# Substitutions in a nanobody directed at a fungal HTH APSES-type domain-containing protein

The target was a fungal HTH APSES-type domain-containing protein, with the sequence: MASGLLQESATAGPRFRPYASPNHHVTKSRYITSNDSRGYIPVYEYPLNGQWIMMDADDGYILWTGIWKALGNSKADIVKMIESQPDLASVIRRVRGGYLKIQGTWMPYEVALRLSRRVAWPIRHELIPLFG

The starting nanobody, numbered sequentially like the target, was: QVQLVESGGGLVQAGGSLRLSCAASGRISSNTVMAWFRQAPGKEREFVAAVDSSGSTGYADSVKGRFTISRDNAKNTVFLQMNSLKPEDTAVYYCAAFVRRSYSGRPSIEIYWGQGTQVTVSS

A model of the two together, with the target as the first chain:
Amino acid sequence: MASGLLQESATAGPRFRPYASPNHHVTKSRYITSNDSRGYIPVYEYPLNGQWIMMDADDGYILWTGIWKALGNSKADIVKMIESQPDLASVIRRVRGGYLKIQGTWMPYEVALRLSRRVAWPIRHELIPLFG
Amino acid sequence: QVQLVESGGGLVQAGGSLRLSCAASGRISSNTVMAWFRQAPGKEREFVAAVDSSGSTGYADSVKGRFTISRDNAKNTVFLQMNSLKPEDTAVYYCAAFVRRSYSGRPSIEIYWGQGTQVTVSS
Repeated sequence: MASGLLQESATAGPRFRPYASPNHHVTKSRYITSNDSRGYIPVYEYPLNGQWIMMDADDGYILWTGIWKALGNSKADIVKMIESQPDLASVIRRVRGGYLKIQGTWMPYEVALRLSRRVAWPIRHELIPLFG
Repeated sequence: QVQLVESGGGLVQAGGSLRLSCAASGRISSNTVMAWFRQAPGKEREFVAAVDSSGSTGYADSVKGRFTISRDNAKNTVFLQMNSLKPEDTAVYYCAAFVRRSYSGRPSIEIYWGQGTQVTVSS
């Protein structure tokens, strides 16, 4: 196979986009970090309750730290949650470098959705840009 | 600004019922969501049920059909009727008030928690 024949289809664009919401203005941004093989994390983001709610624009990972702290919780509780659930530990990404606002625990879209239904239902309208 | 006091917890046998009450003192805005959460030892606090000011309700899948949340806005009180209780329902149950603010067009939520009431379901 010649290298030119391995070209991906032009229709394979990003699969993760925010839902429309009249109450939240979502901005697309990118943040330089050596903690990612791309050299940056591209995000859809918006503020909530003093925190940043973020979704990776390429693979849909969600900054769980933002949602968790927007509920008034501490990030120490996230560590305990991960340690008590081994299947969760295998799929998270921890970002420890680069801009402070992107640092924390990132989870796959479906994992963050399931957790939000369990612990963040009361703010579900404020999470519409992520989950509809 | 808001204090929440839960009551109605206790020991009950599997299959039994309990009714939890949460009295709010202070001012509850029309934009407030009242909720019940629970936490078993060694587990994360989890959502149980909520009711907004319009009377719309939501339930965790694990309690849907067995638990009913209601509120009396005149008395600033929310209730959780718990039927068909299972040992897995054993936890400290917390009342919560999610007070929504709009500051310069940006949403903000202030969260108030009660002290918790113990529910123990024996097999």

All structures and effects on binding described here were computed rather than measured.

## Position 52 in CDR2 and position 98 in CDR3

Changing Asp52 to Phe in CDR2 was predicted to loosen the nanobody's hold on the target. The aspartate had only grazed the target's Arg124, yet with phenylalanine in its place no reliable pose was obtained. A negative charge near that arginine may have mattered more than so faint a contact suggested, or the ring may have been too bulky. The starting design remained the parent.

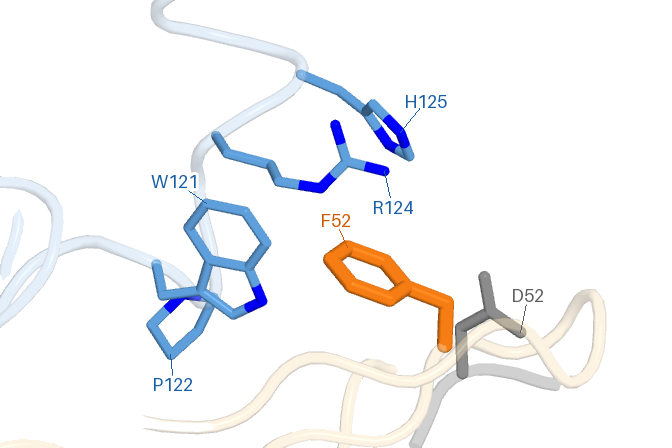
Asp52 to Phe near target Trp121, Pro122, Arg124 and His125, with the old side chain in gray, the new one in orange and target residues in blue. Here and below, any dashes link polar atoms that lie close in one sampled model; the description keeps to bonds found in a majority of the models.

The CDR3 substitutions Phe98 to Tyr and Glu110 to Asp were together predicted to be highly favorable. Phe98 had rested against the target's Pro122 and Ile123. Tyrosine kept this packing, extended it to target Leu71 and formed a hydrogen bond to that leucine's backbone, while nanobody Val33 gained contact with target Trp121. Neither acid at position 110 touched the target consistently. The contacts pointed to the new hydroxyl as the likelier cause, although the substitutions were not tested separately. Both were carried forward in the new parent.

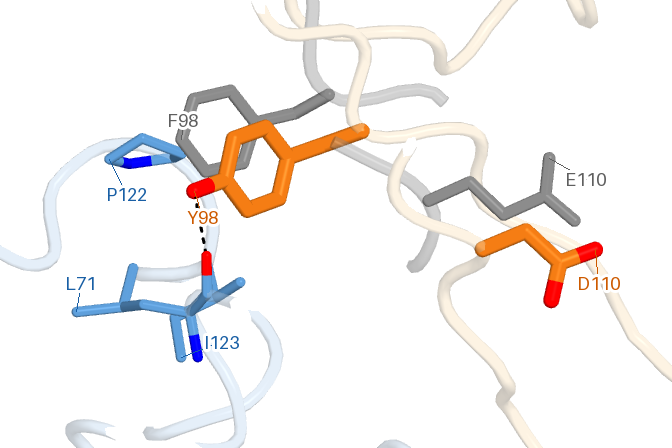
Phe98 to Tyr and Glu110 to Asp, with target Leu71, Pro122 and Ile123.

When Asp52 to Phe was made in this parent, the predicted advantage lay heavily with the parent. Here the aspartate packed against the target's Trp121 and formed a salt bridge with its Arg124, whereas the variant could not be placed with confidence. Phenylalanine cannot pair with an arginine's charge as a carboxylate does, which plausibly contributed to the loss in both backgrounds. Asp52 was retained.

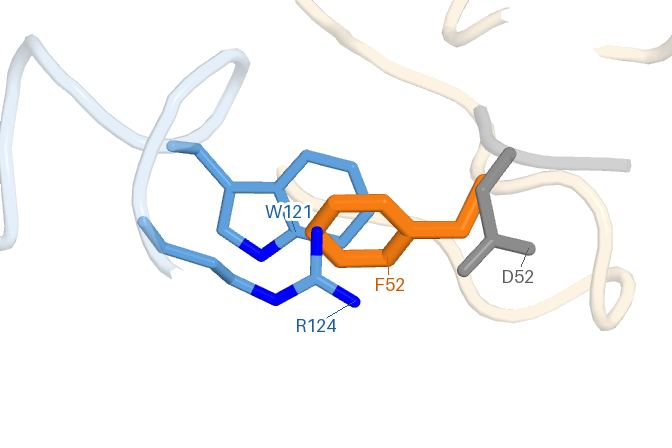
Asp52 to Phe laid onto the parent's pose, with target Trp121 and Arg124.

Relative to the parent, Tyr98 to Asp made the predicted interaction much weaker, and no dependable pose emerged. The tyrosine had lain against target Leu71, Pro122 and Ile123, all nonpolar. Aspartate is probably too short to cover that surface or reach the Leu71 backbone, and its charge would be costly to bury there. The substitution was discarded.

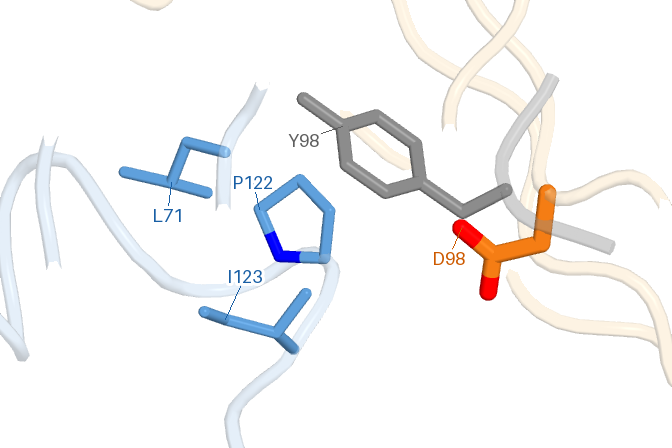
Tyr98 to Asp laid onto the parent's pose, with target Leu71, Pro122 and Ile123.

## Positions 107 to 111 of CDR3

The Ile109 to Lys variant lost much of the parent's predicted strength. Ile109 had packed against the target's Ile123 and Glu126, with its backbone hydrogen-bonded to target Asn49. A lysine might in principle have paired with the glutamate, but the variant had no well-defined pose. This suggested that compact nonpolar packing was worth more here than a complementary charge, and isoleucine was kept.

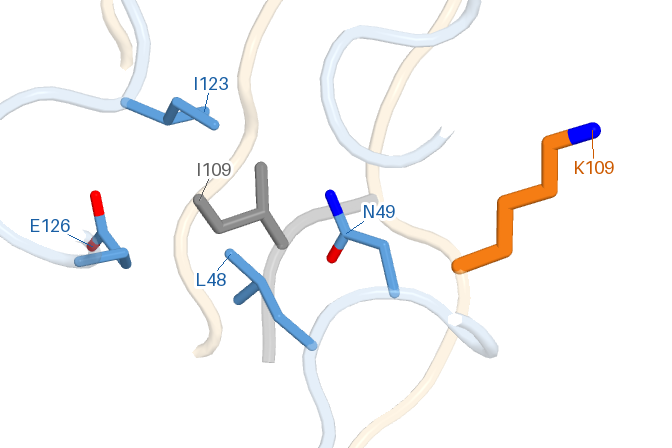
Ile109 to Lys laid onto the parent's pose, with target Leu48, Asn49, Ile123 and Glu126.

In the predictions, the Pro107 to Ile variant looked like neither a better nor a worse binder than the parent. Proline and isoleucine each leaned on Asn23, in a loop of the target, so one nonpolar side chain replaced another without a new interaction. The parent was unchanged.

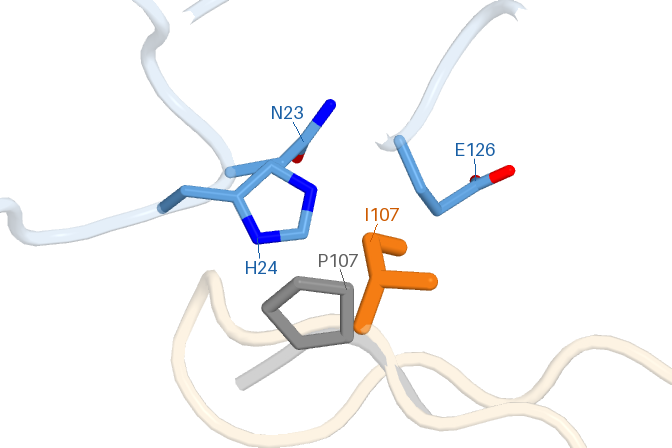
Pro107 to Ile, with target Asn23, His24 and Glu126.

Changing Ile111 to Ser was predicted to tighten the hold greatly. The isoleucine had packed against target Leu71, whereas the serine hydrogen-bonded to target Asn49. Elsewhere in the nanobody, framework Gln39 gained a hydrogen bond to target Asp77 and Arg106 came to rest on target His25. The Val33 contact with target Trp121 and the Ile109 backbone bond to target Asn49 were lost. Such scattered changes suggested that the smaller, polar residue let the whole nanobody settle differently. This variant became the parent.

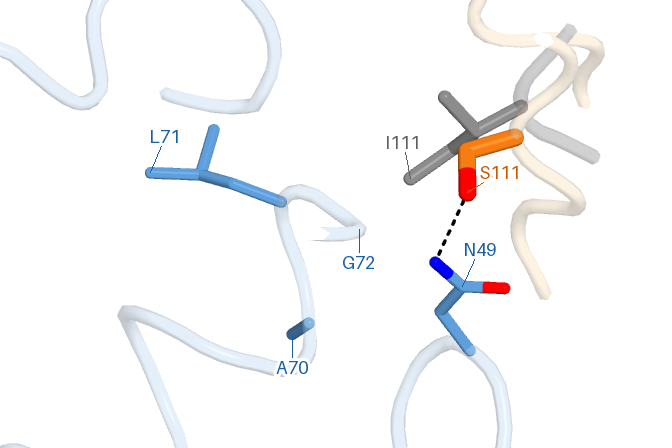
Ile111 to Ser, with target Asn49, Ala70, Leu71 and Gly72.

## The edge of CDR2 and the CDR3 residues near target Asn23

Ser53 to Trp, in CDR2, had essentially no effect on predicted binding. The serine had made no lasting contact, and even the large indole only brushed the target's His125, while nanobody Arg106 lost its packing on target His25. Position 53 appeared to lie at the rim of the interface, where bulk was tolerated but found little to pack against. The substitution was not kept.

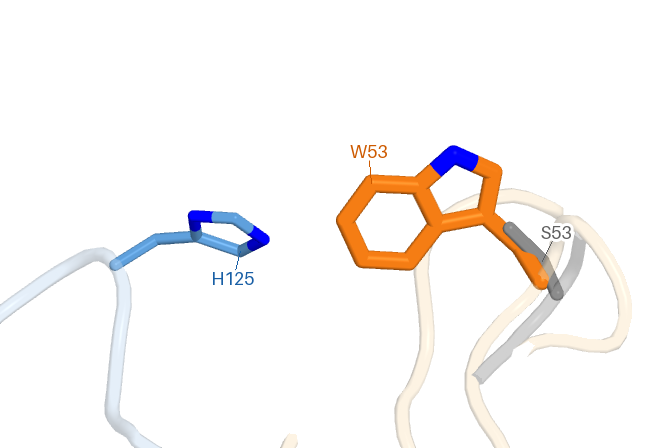
Ser53 to Trp, with target His125.

When Pro107 to Ile was made in the parent carrying Ser111, the predicted advantage went to the variant. Isoleucine packed against target Asn23 as proline had, but a hydrogen bond now also joined the backbones of the two residues. Proline lacks an amide hydrogen and restricts the chain, so replacing it may have permitted this pairing. The same substitution had been neutral earlier, which suggested that the benefit depended on the arrangement adopted with Ser111. Ile107 was carried into the new parent.

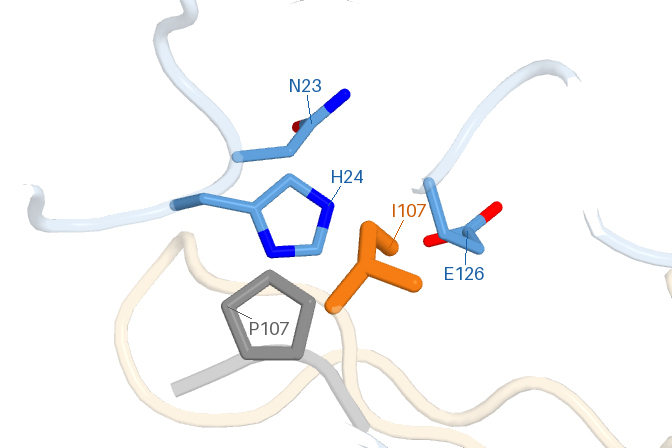
Pro107 to Ile, with target Asn23, His24 and Glu126.

Relative to that parent, Gly105 to Ser with Arg106 to Phe made the predicted interaction neither stronger nor weaker. Gly105 had only skimmed the target's Pro22 and Asn23, while Arg106 had packed on its Asn23 and His25. Both new residues made only glancing contact with target Pro22, Asn23 and His24. The arginine's packing therefore seemed dispensable, unless the two substitutions offset each other. Neither was adopted.

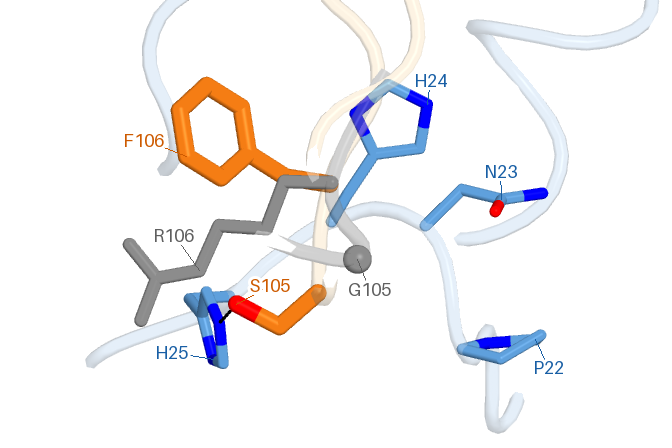
Gly105 to Ser and Arg106 to Phe, with target Pro22, Asn23, His24 and His25.

## CDR3 against target Asn49, Leu71 and Ile123

The interaction predicted for the Ile109 to Asn variant lost a great deal of strength against the parent. In the parent, Ile109 packed against target Leu48, Asn49, Ile123 and Glu126. Asparagine kept only the packing on Glu126, though its backbone hydrogen-bonded to Asn49. Nanobody Arg100 gained a hydrogen bond to target Asn23, but Ile107 lost its backbone bond to that residue and Arg106 lost its packing on target His25. As with lysine, a polar side chain seemed a poor replacement for hydrophobic contact, and the new hydrogen bonds did not compensate. Ile109 stayed.

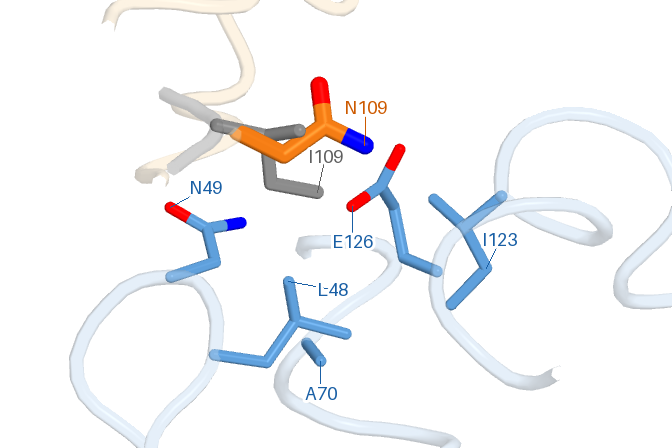
Ile109 to Asn, with target Leu48, Asn49, Ala70, Ile123 and Glu126.

The variant combining Tyr98 to Ile with Asp110 to Val looked like a far worse binder than the parent in the predictions, and its pose was unresolved. Asp110 had scarcely reached target Asn49, whereas Tyr98 had supplied both packing and the hydrogen bond to target Leu71. Isoleucine is nonpolar but has neither the ring nor the hydroxyl, making it the more probable cause, although a contribution from valine could not be excluded. Both were set aside.

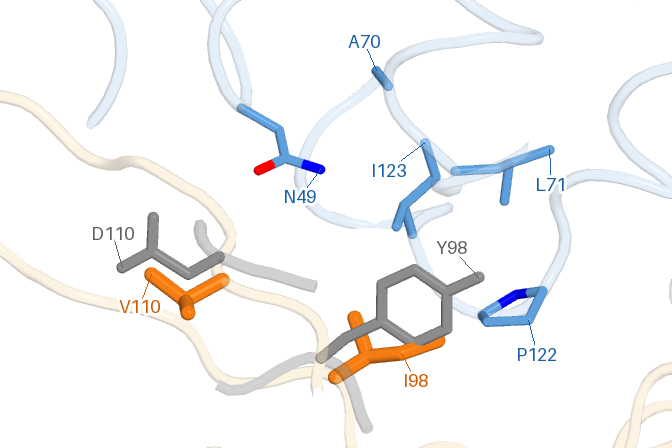
Tyr98 to Ile and Asp110 to Val laid onto the parent's pose, with target Asn49, Ala70, Leu71, Pro122 and Ile123.

Changing Tyr98 to Lys together with Ile109 to Leu was predicted to loosen the hold severely, leaving no trustworthy pose. Both original residues had packed against the target's Ile123. Lysine would bring a charge to that nonpolar surface, while leucine would preserve hydrophobicity but branch differently. Because the lysine alone might have accounted for the loss, the variant did not establish whether leucine was tolerated. The parent was retained.

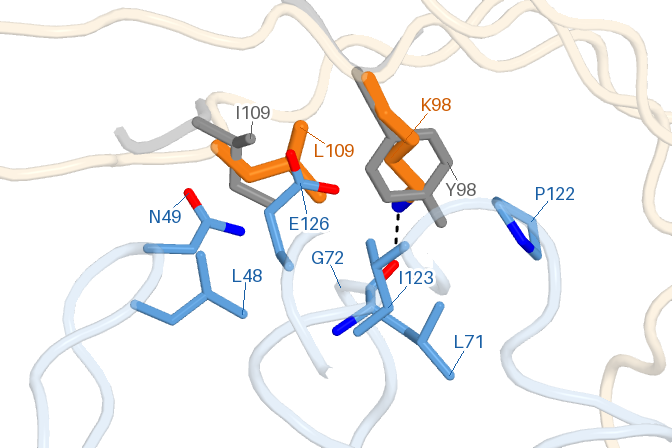
Tyr98 to Lys and Ile109 to Leu laid onto the parent's pose, with target Leu48, Asn49, Leu71, Gly72, Pro122, Ile123 and Glu126.

Tyr98 to Phe with Ser111 to Ile, which restored the starting residues at both positions, was predicted to be strongly unfavorable. Phenylalanine still packed on target Leu71, Pro122 and Ile123 but could not hydrogen-bond to the Leu71 backbone. Isoleucine exchanged the serine's hydrogen bonds to target Asn49 for packing on Leu71. Nanobody Gln39 and Arg45 also lost their bonds to target Asp77, and Asp52 its packing on target Trp121. In return, Ile107 gained contact with target His24 and Ile109 regained its backbone bond to Asn49. Position 111 had already mattered greatly on its own, so the cost of removing the tyrosine hydroxyl remained uncertain. Neither reversion was kept.

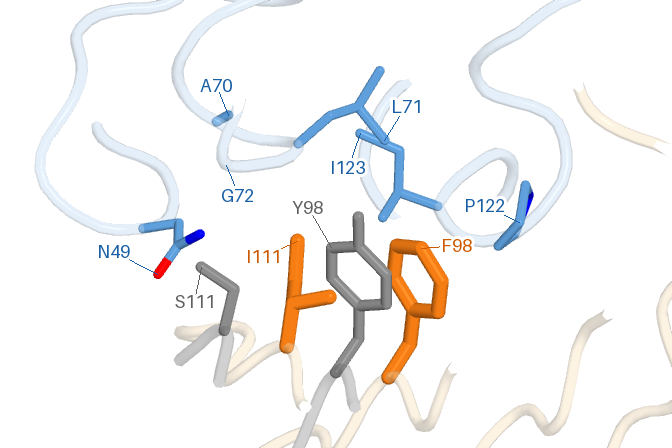
Tyr98 to Phe and Ser111 to Ile, with target Asn49, Ala70, Leu71, Gly72, Pro122 and Ile123.

With Tyr98 to Arg, the predicted advantage fell to the parent by a wide margin, and the variant could not be positioned reliably. Arginine has length and can donate hydrogen bonds, but it is flexible and charged. Together with the aspartate result, this suggested that the surface formed by target Leu71, Pro122 and Ile123 suited a neutral ring better than a charge of either sign. Tyr98 was retained.

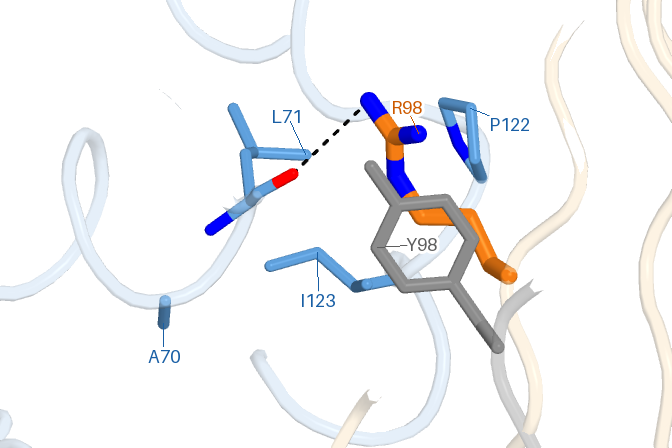
Tyr98 to Arg laid onto the parent's pose, with target Ala70, Leu71, Pro122 and Ile123.

Relative to the parent, Ser111 to Thr made the predicted interaction far weaker. Serine had bonded to target Asn49 through both its side chain and its backbone. Threonine kept the side-chain bond but lost the backbone one, while nanobody Trp113 gained a hydrogen bond to the backbone of target Gly72. These modest changes did not fully explain so large a loss. Threonine and isoleucine both branch at the beta carbon, however, so the site may have lacked room for a branch. Serine was kept.

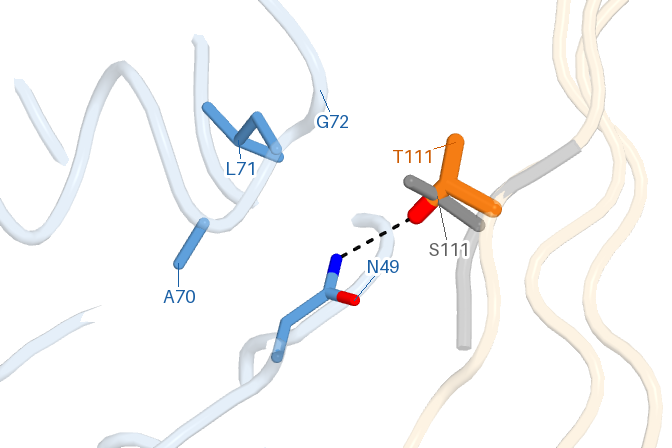
Ser111 to Thr, with target Asn49, Ala70, Leu71 and Gly72.

## The interface as a whole

The best design carried Phe98 to Tyr, Pro107 to Ile, Glu110 to Asp and Ile111 to Ser. It had a confidently modelled interface and was predicted to bind far better than the starting nanobody.

Its sequence was: QVQLVESGGGLVQAGGSLRLSCAASGRISSNTVMAWFRQAPGKEREFVAAVDSSGSTGYADSVKGRFTISRDNAKNTVFLQMNSLKPEDTAVYYCAAYVRRSYSGRISIDSYWGQGTQVTVSS

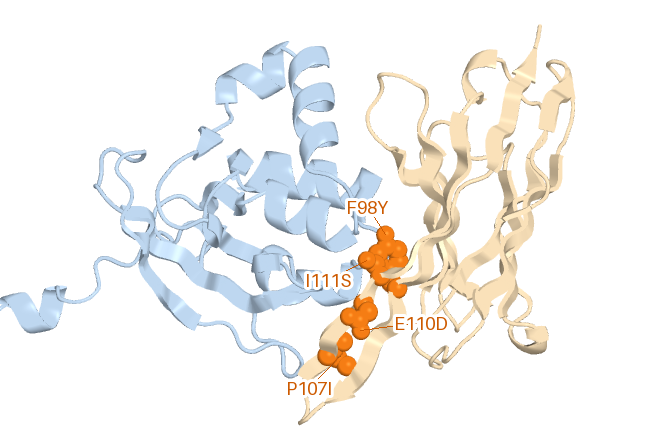
The whole final complex, with the target in pale blue, the nanobody in pale orange and the side chains that differ from the start as orange spheres.

The predictions favored a binder that covered the target's Trp121, Pro122 and Ile123 loop and the nearby Leu71 with nonpolar side chains, and placed polar partners around them. Nanobody Val33, Phe37, Phe47 and Ala50 supplied part of this cover. Arg100 formed a salt bridge with target Glu126, and framework Gln39, Glu44 and Arg45 met target Asp77. None of these nanobody residues was varied, so their importance was inferred from contacts alone.

Among the positions tested, the predictions favored tyrosine at 98, for its packing and its bond to the target's Leu71 backbone, and hydrophobic isoleucine at 109, against target Leu48 and Ile123. They also favored a small, unbranched serine at 111 for target Asn49, and aspartate at 52 opposite target Arg124. Once Ser111 was present, isoleucine was preferred to proline at 107, where its backbone paired with target Asn23. Positions 53, 105 and 106 tolerated the substitutions tried, and the role of 110 was never isolated. The predictions argued against a charge at 98, a polar or charged side chain at 109, beta branching at 111 and phenylalanine in place of the acid at 52.